Talking Through a Nanobody Against a RelE/ParE-Family Toxin

Picture a tryptophan on a helix, its broad, greasy ring available to a partner, with acidic side chains close by. It belongs to our target, a bacterial toxin of the RelE/ParE family from a type II toxin-antitoxin system, and the sequence shown may be just one domain of it.

Target sequence: MKFIETKHLLGQIHSLNERFPKIDHDWQDFEETFSVQLGISLGEGVYKFRCKNSSIPTGKSGGFRIIVKVFENKVLPLMIYSKTDISNVSKVQIITALKKVLEEL

The binder is a nanobody, a single antibody domain that grips mainly through three loops, here called the first, second and third.

Starting binder sequence: QVQLVESGGGLVQAGGSLRLSCAASGRTDSIKTMGWFRQAPGKERESVAAISVRVDYTHYADSVKGRFTISRDNSKNTVYLQMNSLKPEDTAVYYCAATESVFSVNAERYKYWGQGTQVTVSS

This is the structural model for those sequences.
Amino acid sequence: MKFIETKHLLGQIHSLNERFPKIDHDWQDFEETFSVQLGISLGEGVYKFRCKNSSIPTGKSGGFRIIVKVFENKVLPLMIYSKTDISNVSKVQIITALKKVLEEL
Amino acid sequence: QVQLVESGGGLVQAGGSLRLSCAASGRTDSIKTMGWFRQAPGKERESVAAISVRVDYTHYADSVKGRFTISRDNSKNTVYLQMNSLKPEDTAVYYCAATESVFSVNAERYKYWGQGTQVTVSS
């Protein structure tokens, strides 16, 4: 599976990096261990994943969540966020992110 | 294996301009980000600017925003740092760096480094 980088994704990672300096390592690990089967389907090829947050103490509610669209042999990241900032994302937020990301392609 | 070669450093009066270049060679197809760092005597190395080589995304340190511009020419595997309105506090050794990792301003994530080029800004 090939990950598609977008300026939307890089902006989100950079924003989180200000509080979570190891996010670039955590993102790389997520990419390297990616399997669709590890995600929760949200329908229409959209999946939600948990991602380790190495910048905080182990095991609690501080991990990252990643939402992707999967199509063909490609992975299109839509959102990455800390669970401490956002407990849940709405369908409208996901659709908005998808539209922003698709404009870059 | 990636090699980075910087050029364009020198001595300039305050208010002047310099343009740094960094040419990458070797196995550059895996490089995702290139950046400029600087280190003044007695200070720790700091990020100056970074650029994705794949998408239109850049970052600047607050101290250089509006004065410095990072750009790239992918046909030459080269990154540039245009430095305008230079101040004495910009005096440092400037290092080009590259990483295969996702976009980062953290020096520890950069695997490849140039040898550095001196920039000296006189009053």

Both chains are numbered sequentially from their first residue, not by an antibody scheme. Every structure and every verdict on binding here is computed; none comes from an experiment.

The tryptophan is the target's Trp27. Around it lie the target's Leu10, Ile13 and His14, plus three acids: Glu5, Asp24 and Glu31. In the starting model, the binder's first loop offers Lys32 to Glu5 and Glu31. The second loop lays Val55, Tyr57 and His59 along the helix bearing Leu10 and His14. The third loop brings Val102 to Trp27, and Ser104 and Arg109 to Asp24. "The parent sequence" will mean the best binder so far, and each trial is one set of swaps made on it.

Trial 1. The swap is Val102Ala, in the third loop. Val102 packs against the target's Ile13, Asp24 and Trp27. The Val102Ala change seems to hurt, by prediction. Ala102 only grazes Trp27, and elsewhere Lys32 loses its salt bridge with Glu5 and Val55 its packing on Leu10. Alanine is probably too small to fill the greasy spot that valine covers. The parent sequence stays as it is.

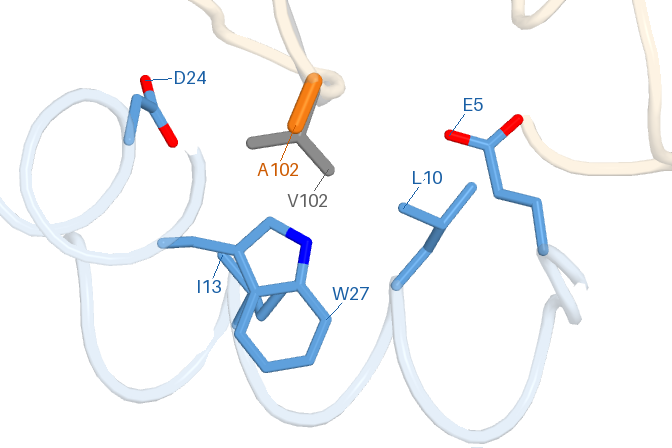
Val102Ala in close-up, with the old side chain gray, the new one orange, and target residues Glu5, Leu10, Ile13, Asp24 and Trp27 blue. In every panel, a dashed line is a polar contact in that particular model; the description keeps to bonds found in a majority of the models.

Trial 2. Three swaps arrive together: Tyr57Phe + Ser101Val + Val102Tyr. Tyr57 lies along the target's Lys7, Leu10, Gly11 and His14; Ser101 just brushes Gln28; Val102 has the contacts we have met. Once the trio is introduced, the binder becomes a weaker binder, according to the model. Phe57 keeps all four of its neighbors, and Val101 merely skims Asp24 and Gln28. Tyr102 reaches Leu9, Trp27 and Glu31, with a hydrogen bond to Glu31, but leaves Ile13 and Asp24. At Glu5, a salt bridge from Arg54 replaces the one from Lys32. The new contacts don't obviously explain the loss, and no single swap can be blamed. The parent sequence is unchanged.

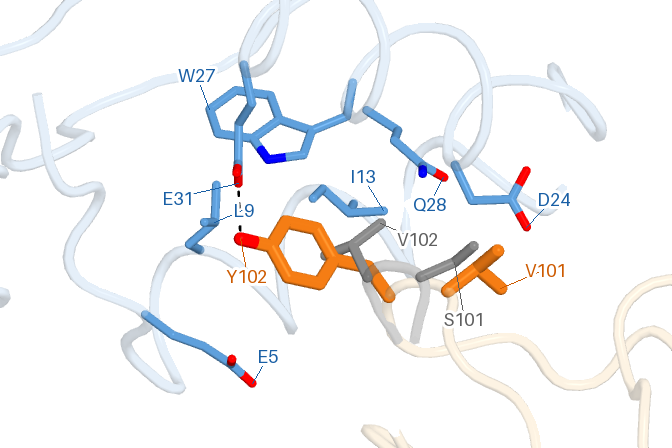
Val102Tyr and Ser101Val near target residues Glu5, Leu9, Ile13, Asp24, Trp27, Gln28 and Glu31.

Trial 3. Tyr57Arg comes alone, replacing the ring that rests on Lys7, Leu10, Gly11 and His14. It is Tyr57Arg that is being evaluated, and the resulting binder is predicted to be a far looser binder of the target than the parent sequence. The model settles on no dependable placement, so there are no new contacts to read. A likely reason is charge: arginine brings a second positive group close to the target's Lys7. The parent sequence carries on.

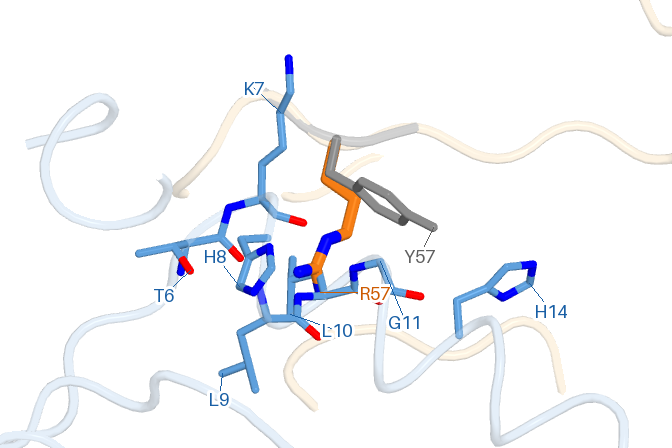
Tyr57Arg laid onto the earlier design's pose, with target residues Thr6, Lys7, His8, Leu9, Leu10, Gly11 and His14.

Trial 4. Arg109Lys swaps one positive side chain for another, late in the third loop. Arg109 packs on Asp24 and His25 and forms a salt bridge with Asp24. In comparison to the parent sequence, the binder carrying Arg109Lys shows essentially no change in predicted affinity for the target. Lys109 keeps the salt bridge but drops His25, while Val102 loses its packing on Asp24. Retaining the positive charge opposite Asp24 probably accounts for the even result. The swap is not carried forward.

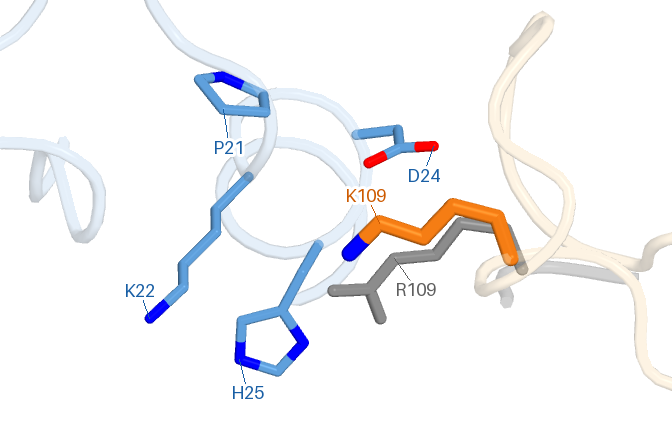
Arg109Lys beside target residues Pro21, Lys22, Asp24 and His25.

Trial 5. Another trio from the third loop: Ser101Gly + Val102Phe + Ser104Arg. Ser101 and Val102 start from the contacts already described, and Ser104 packs on Asp24 and hydrogen-bonds to it. With all three in place, the model has the target engaged worse than by the parent sequence. Yet Phe102 spreads over Glu5, Leu9, Leu10, Ile13 and Trp27, and Arg104 gains a salt bridge with Asp24 and a hydrogen bond to Gln28. Only Gly101 is left without a lasting contact. More contacts, then, but a poorer prediction, and the contacts don't tell us why. The parent sequence holds.

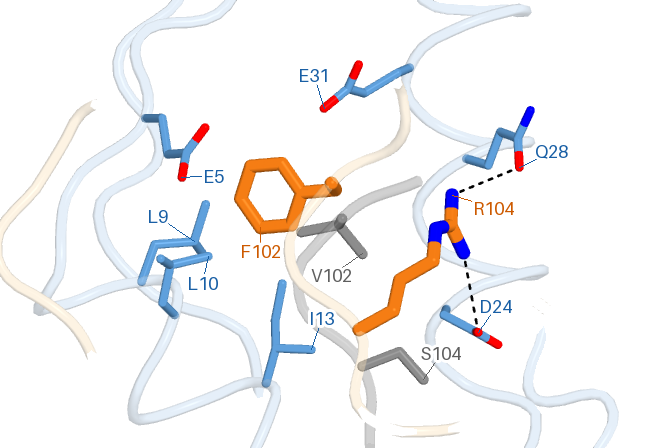
Val102Phe and Ser104Arg among target residues Glu5, Leu9, Leu10, Ile13, Asp24, Gln28 and Glu31.

Trial 6. Arg54Tyr falls in the second loop, where Arg54 has only a light touch on Glu5. With Arg54Tyr, predicted binding comes out much weaker than for the parent sequence. Again the model offers no trustworthy pose. Tyrosine cannot supply the positive charge that suits Glu5, which may contribute, though so light a contact hardly explains so large a drop. The swap is dropped.

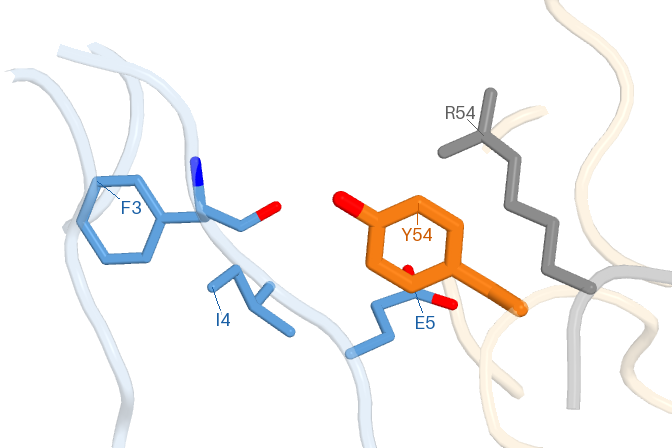
Arg54Tyr laid onto the earlier design's pose, with target residues Phe3, Ile4 and Glu5.

Trial 7. Val105Ile is a modest enlargement in the third loop, where Val105 packs on His14. The Val105Ile change seems to do next to nothing to predicted binding. Ile105 makes no lasting contact with the target, Lys32 loses its salt bridge with Glu5, and Tyr57 moves off Lys7. Those losses would suggest a penalty, so the contacts leave the even result unexplained. The parent sequence remains.

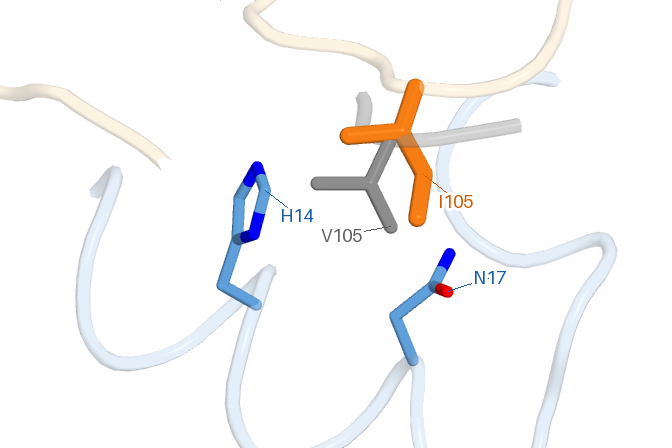
Val105Ile near target residues His14 and Asn17.

Trial 8. Val102Ala returns, now with Lys111Glu: the pair is Val102Ala + Lys111Glu. Val102 still covers Ile13, Asp24 and Trp27, while Lys111, near the end of the third loop, has no steady contact with the target. Once the pair is introduced, the binder becomes a weaker binder, in the model's estimate. Ala102 skims Glu5 and Trp27, and Glu111 touches nothing steadily. Arg109 gains a hydrogen bond to Gln28, but Lys32 loses Glu5 and Val55 loses Leu10. The small alanine is again a plausible cause, since it also lost ground alone; the part played by Glu111 stays unknown. The parent sequence stands.

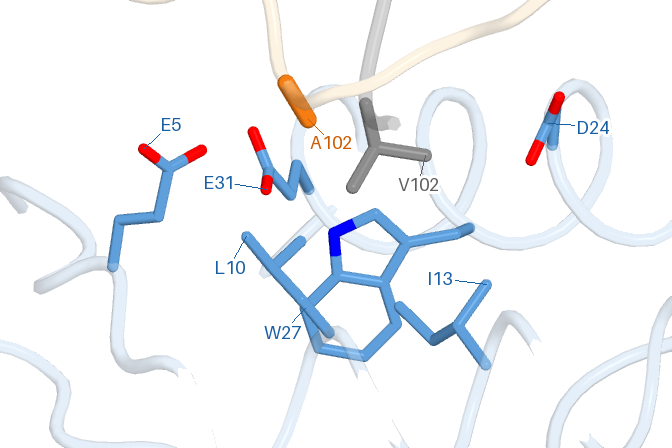
Val102Ala, as modelled in trial 8, near target residues Glu5, Leu10, Ile13, Asp24, Trp27 and Glu31.

Trial 9. Val55Leu lengthens a greasy side chain in the second loop. Val55 packs on Glu5, Thr6 and Leu10. It is Val55Leu that is being evaluated, and the resulting binder is predicted to be a tighter binder of the target than the parent sequence. Leu55 touches the same three residues. Around it, Tyr57 gains a hydrogen bond to His14, and Ser101 both packs on Asp24 and hydrogen-bonds to it, while Phe103 lets go of Leu10. Leucine's extra bulk may fit this greasy patch a little better. Leu55 joins the parent sequence.

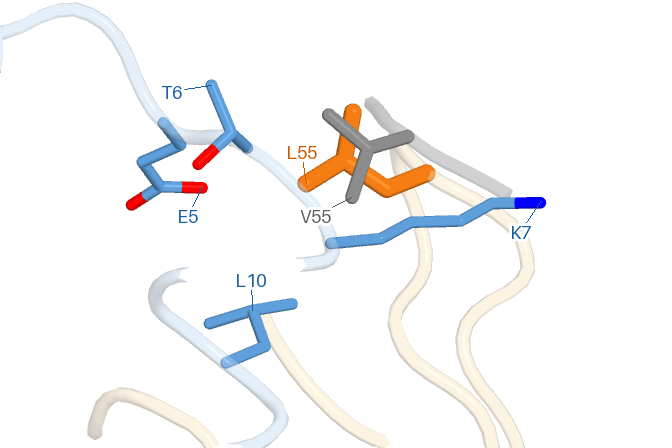
Val55Leu near target residues Glu5, Thr6, Lys7 and Leu10.

Trial 10. Three swaps: Ser52Val + Tyr57Ala + Arg109Trp. Ser52 barely meets Leu10; Tyr57 packs on Lys7, Leu10, Gly11 and His14 and hydrogen-bonds to His14; Arg109 packs on Asp24 and forms a salt bridge with it. In comparison to the parent sequence, the binder carrying the trio shows a large predicted loss of affinity for the target. No reliable pose emerges. Alanine gives up tyrosine's ring and tryptophan gives up arginine's charge, so either could matter, but the trial cannot separate them. The parent sequence keeps Leu55.

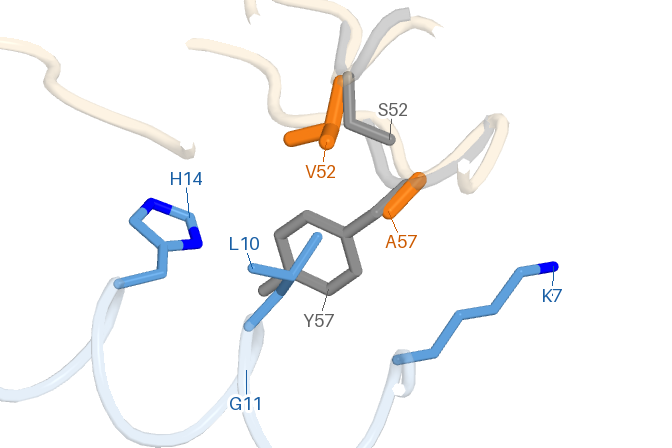
Tyr57Ala and Ser52Val laid onto the earlier design's pose, with target residues Lys7, Leu10, Gly11 and His14.

Trial 11. Here Leu55Val + Ser101Arg + Asn106Arg come together, the first restoring the original valine. Leu55 packs on Glu5, Thr6 and Leu10; Ser101 packs on and hydrogen-bonds to Asp24; Asn106 packs on Pro21 and hydrogen-bonds to Asn17 and to the backbone of Pro21. With this trio in place, the target is engaged better than by the parent sequence, the model predicts. Val55 now packs only on Glu5. Arg101 forms a salt bridge with Asp24, packs on it and His25, and hydrogen-bonds to Gln28. Arg106 packs on Pro21 and hydrogen-bonds to the backbone of Asn17 and Glu18. His59 loses its hydrogen bond to His14, and the backbone of Val105 loses one to Asn17. Arginine's charge opposite Asp24 is a likely help, though credit belongs to the set. All three enter the parent sequence.

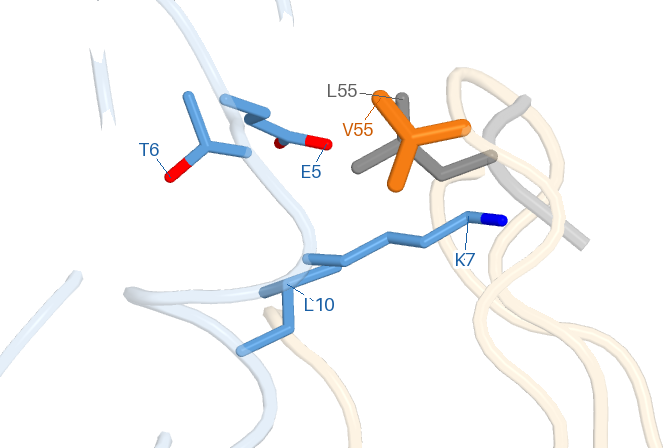
Leu55Val near target residues Glu5, Thr6, Lys7 and Leu10.

Trial 12. Arg109Ser removes a long charged side chain that now packs on Lys22 and Asp24 and keeps a salt bridge with Asp24. With Arg109Ser, predicted binding comes out stronger than for the parent sequence. Ser109 hydrogen-bonds to Asp24. Val55 and Phe103 both pack on Leu10 again, and His59 regains its hydrogen bond to His14; Tyr57 loses its own bond there, and Arg106 loses the one to Glu18's backbone. Perhaps it helps to take a positive charge away from Lys22 while Arg101 still serves Asp24. Ser109 is carried forward.

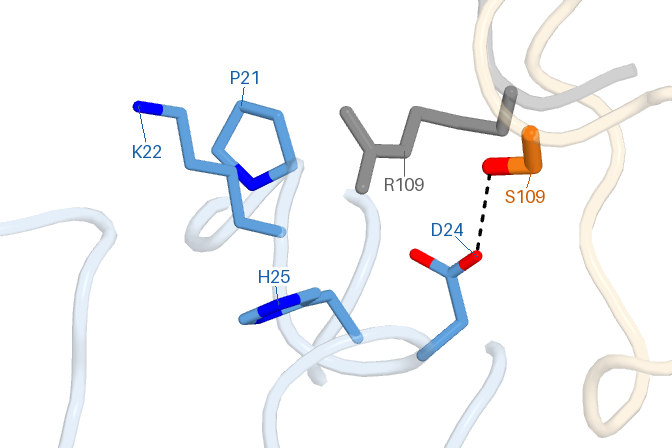
Arg109Ser beside target residues Pro21, Lys22, Asp24 and His25.

Trial 13. Arg101Ser reverses one earlier swap on its own. Arg101 has its salt bridge with Asp24, its packing on Asp24 and His25, and its hydrogen bond to Gln28. The Arg101Ser change seems to hurt predicted binding. Ser101 still packs on and hydrogen-bonds to Asp24, but the rest is gone. Tyr57 gains a hydrogen bond to His14, and Arg106 loses one to Asn17. The missing charge opposite Asp24 is the likely reason. Arg101 stays in the parent sequence.

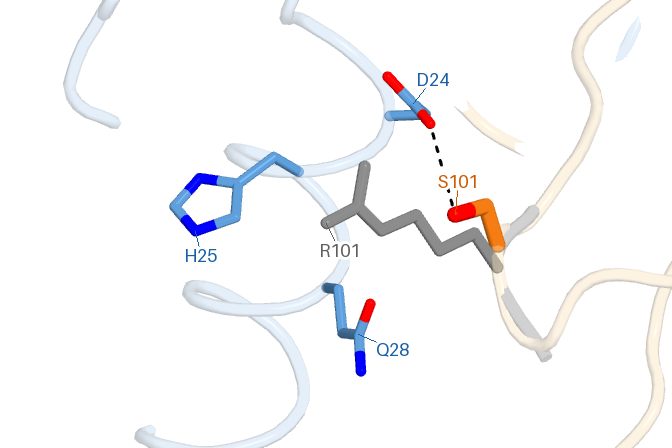
Arg101Ser near target residues Asp24, His25 and Gln28.

Trial 14. The pair is Phe103Tyr + Ser109Asp. Phe103 packs on Leu10 and His14, and Ser109 hydrogen-bonds to Asp24. Once both are introduced, the binder becomes a much weaker binder, by prediction. Tyr103 packs on Ile13, His14 and Asn17 but leaves Leu10. Asp109 sits close to Asp24. Ser52 and Tyr57 gain hydrogen bonds, to Glu5 and His14, and Val102 packs on Glu5; Lys32 loses Glu5, Val55 loses Leu10, and His59 loses its bond to His14. Repulsion between two negative charges is a likely contributor, though the swaps aren't separated. The parent sequence stays.

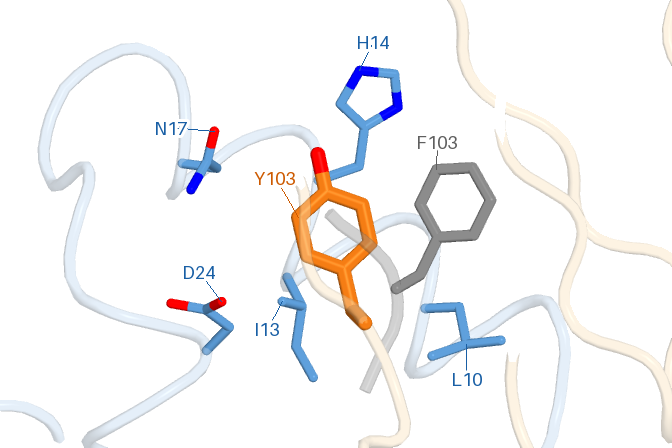
Phe103Tyr near target residues Leu10, Ile13, His14, Asn17 and Asp24.

Trial 15. Now Phe103Ser + Arg106Leu. Phe103 again covers Leu10 and His14; Arg106 packs on Pro21 and hydrogen-bonds to Asn17, including its backbone. It is this pair that is being evaluated, and the resulting binder is predicted to be a far looser binder of the target than the parent sequence. Ser103 merely brushes Ile13, Asn17 and Asp24, and Leu106 retains only Pro21. Arg101 picks up packing on Gln28 and Val102 on Leu10, but Val102 leaves Asp24, Lys32 loses Glu5, and His59 loses its hydrogen bond to His14. Serine lacks the greasy ring and leucine cannot hydrogen-bond through its side chain, so both may contribute. Neither swap is kept.

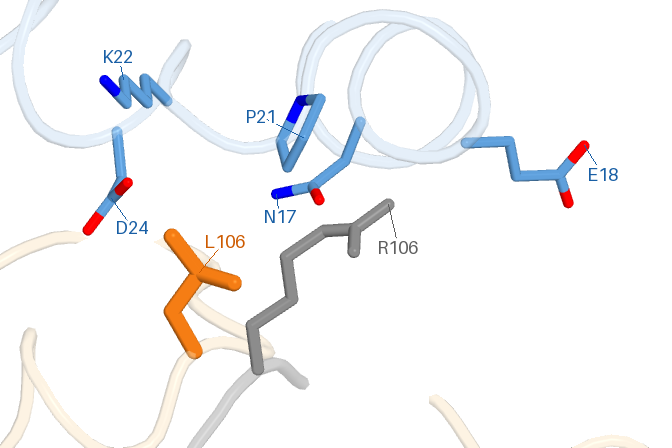
Arg106Leu near target residues Asn17, Glu18, Pro21, Lys22 and Asp24.

Trial 16. Tyr57Ile + Ser109Ile puts a greasy, branched side chain at two sites. Tyr57 packs on Lys7, Leu10, Gly11 and His14, and Ser109 hydrogen-bonds to Asp24. In comparison to the parent sequence, the binder carrying both shows a large loss of predicted affinity for the target. Ile57 misses Gly11, and Ile109 only skims Asp24. Val55 leaves Glu5 and Thr6, and Arg101 no longer packs on Asp24, despite new packing by Arg101 on Gln28 and Val102 on Leu10, and a Ser104 hydrogen bond to Asp24. Isoleucine has neither tyrosine's ring nor serine's hydroxyl, a plausible reason for the pair's failing. The parent sequence is untouched.

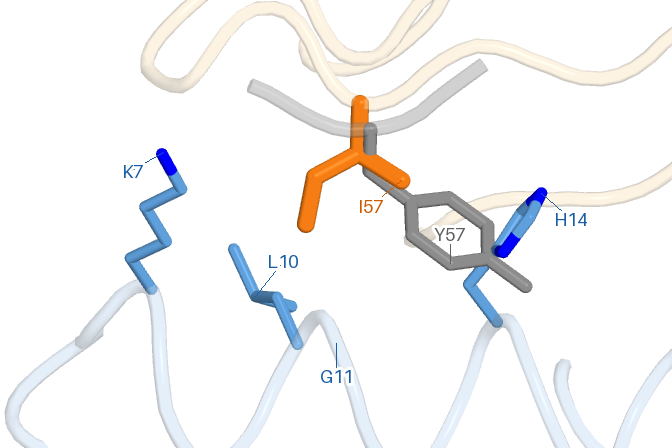
Tyr57Ile, with the old binder laid onto the new pose, near target residues Lys7, Leu10, Gly11 and His14.

Trial 17. Lys32Arg + Phe103Trp pairs the first loop with the third. Lys32 has salt bridges with Glu5 and Glu31, and Phe103 packs on Leu10 and His14. With both in place, the target is engaged better than by the parent sequence, again by prediction. Arg32 keeps both salt bridges. Trp103 keeps its packing and adds a hydrogen bond to His14. Arg54 now packs on Glu5 and Arg101 on Gln28, while Val55 leaves Leu10, Val102 leaves Asp24, and Arg106 loses a hydrogen bond to Asn17. Tryptophan's larger ring, able to hydrogen-bond as phenylalanine's cannot, is a likely help, but the swaps share the credit. Both are adopted.

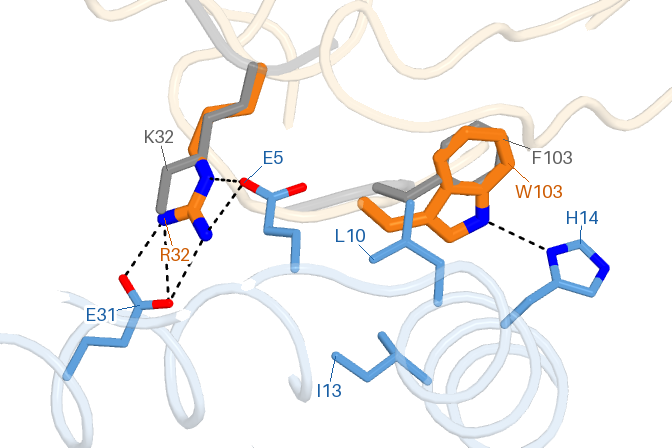
Phe103Trp and Lys32Arg near target residues Glu5, Leu10, Ile13, His14 and Glu31.

That last binder is the overall best, predicted to be far better than the start. It differs from the start by Lys32Arg, Ser101Arg, Phe103Trp, Asn106Arg and Arg109Ser.

Final binder sequence: QVQLVESGGGLVQAGGSLRLSCAASGRTDSIRTMGWFRQAPGKERESVAAISVRVDYTHYADSVKGRFTISRDNSKNTVYLQMNSLKPEDTAVYYCAATERVWSVRAESYKYWGQGTQVTVSS

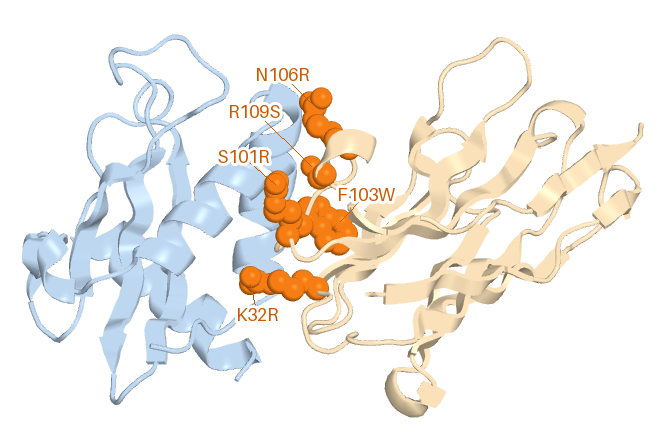
The whole final complex, target pale blue and binder pale orange, with side chains that differ from the start as orange spheres.

So what does this target want from a binder? The predictions favor positive charge facing its acids: arginine at 101 for Asp24, backed by a swap tested alone, and lysine or arginine at 32 for Glu5 and Glu31. They also favor keeping Arg54, though its light early contact doesn't explain why. Along the helix, they favor tyrosine at 57: arginine there fails alone, and phenylalanine, alanine and isoleucine appear only in losing sets. At 103 a large aromatic looks best, tryptophan above all, but every test there came in a pair. At 102, valine beats alanine, while the bulkier tyrosine and phenylalanine lost in company. Position 55 accepts valine or leucine, and 105 valine or isoleucine. Arg106 looks useful at Asn17 and Pro21, though never tested alone. At 109, lysine matches arginine in the starting binder, and serine does better once Arg101 is present. What to avoid, on these predictions, is positive charge beside Lys7, and probably negative charge beside Asp24. Nor should contacts simply be counted, since trial 5 gained several and still fell behind.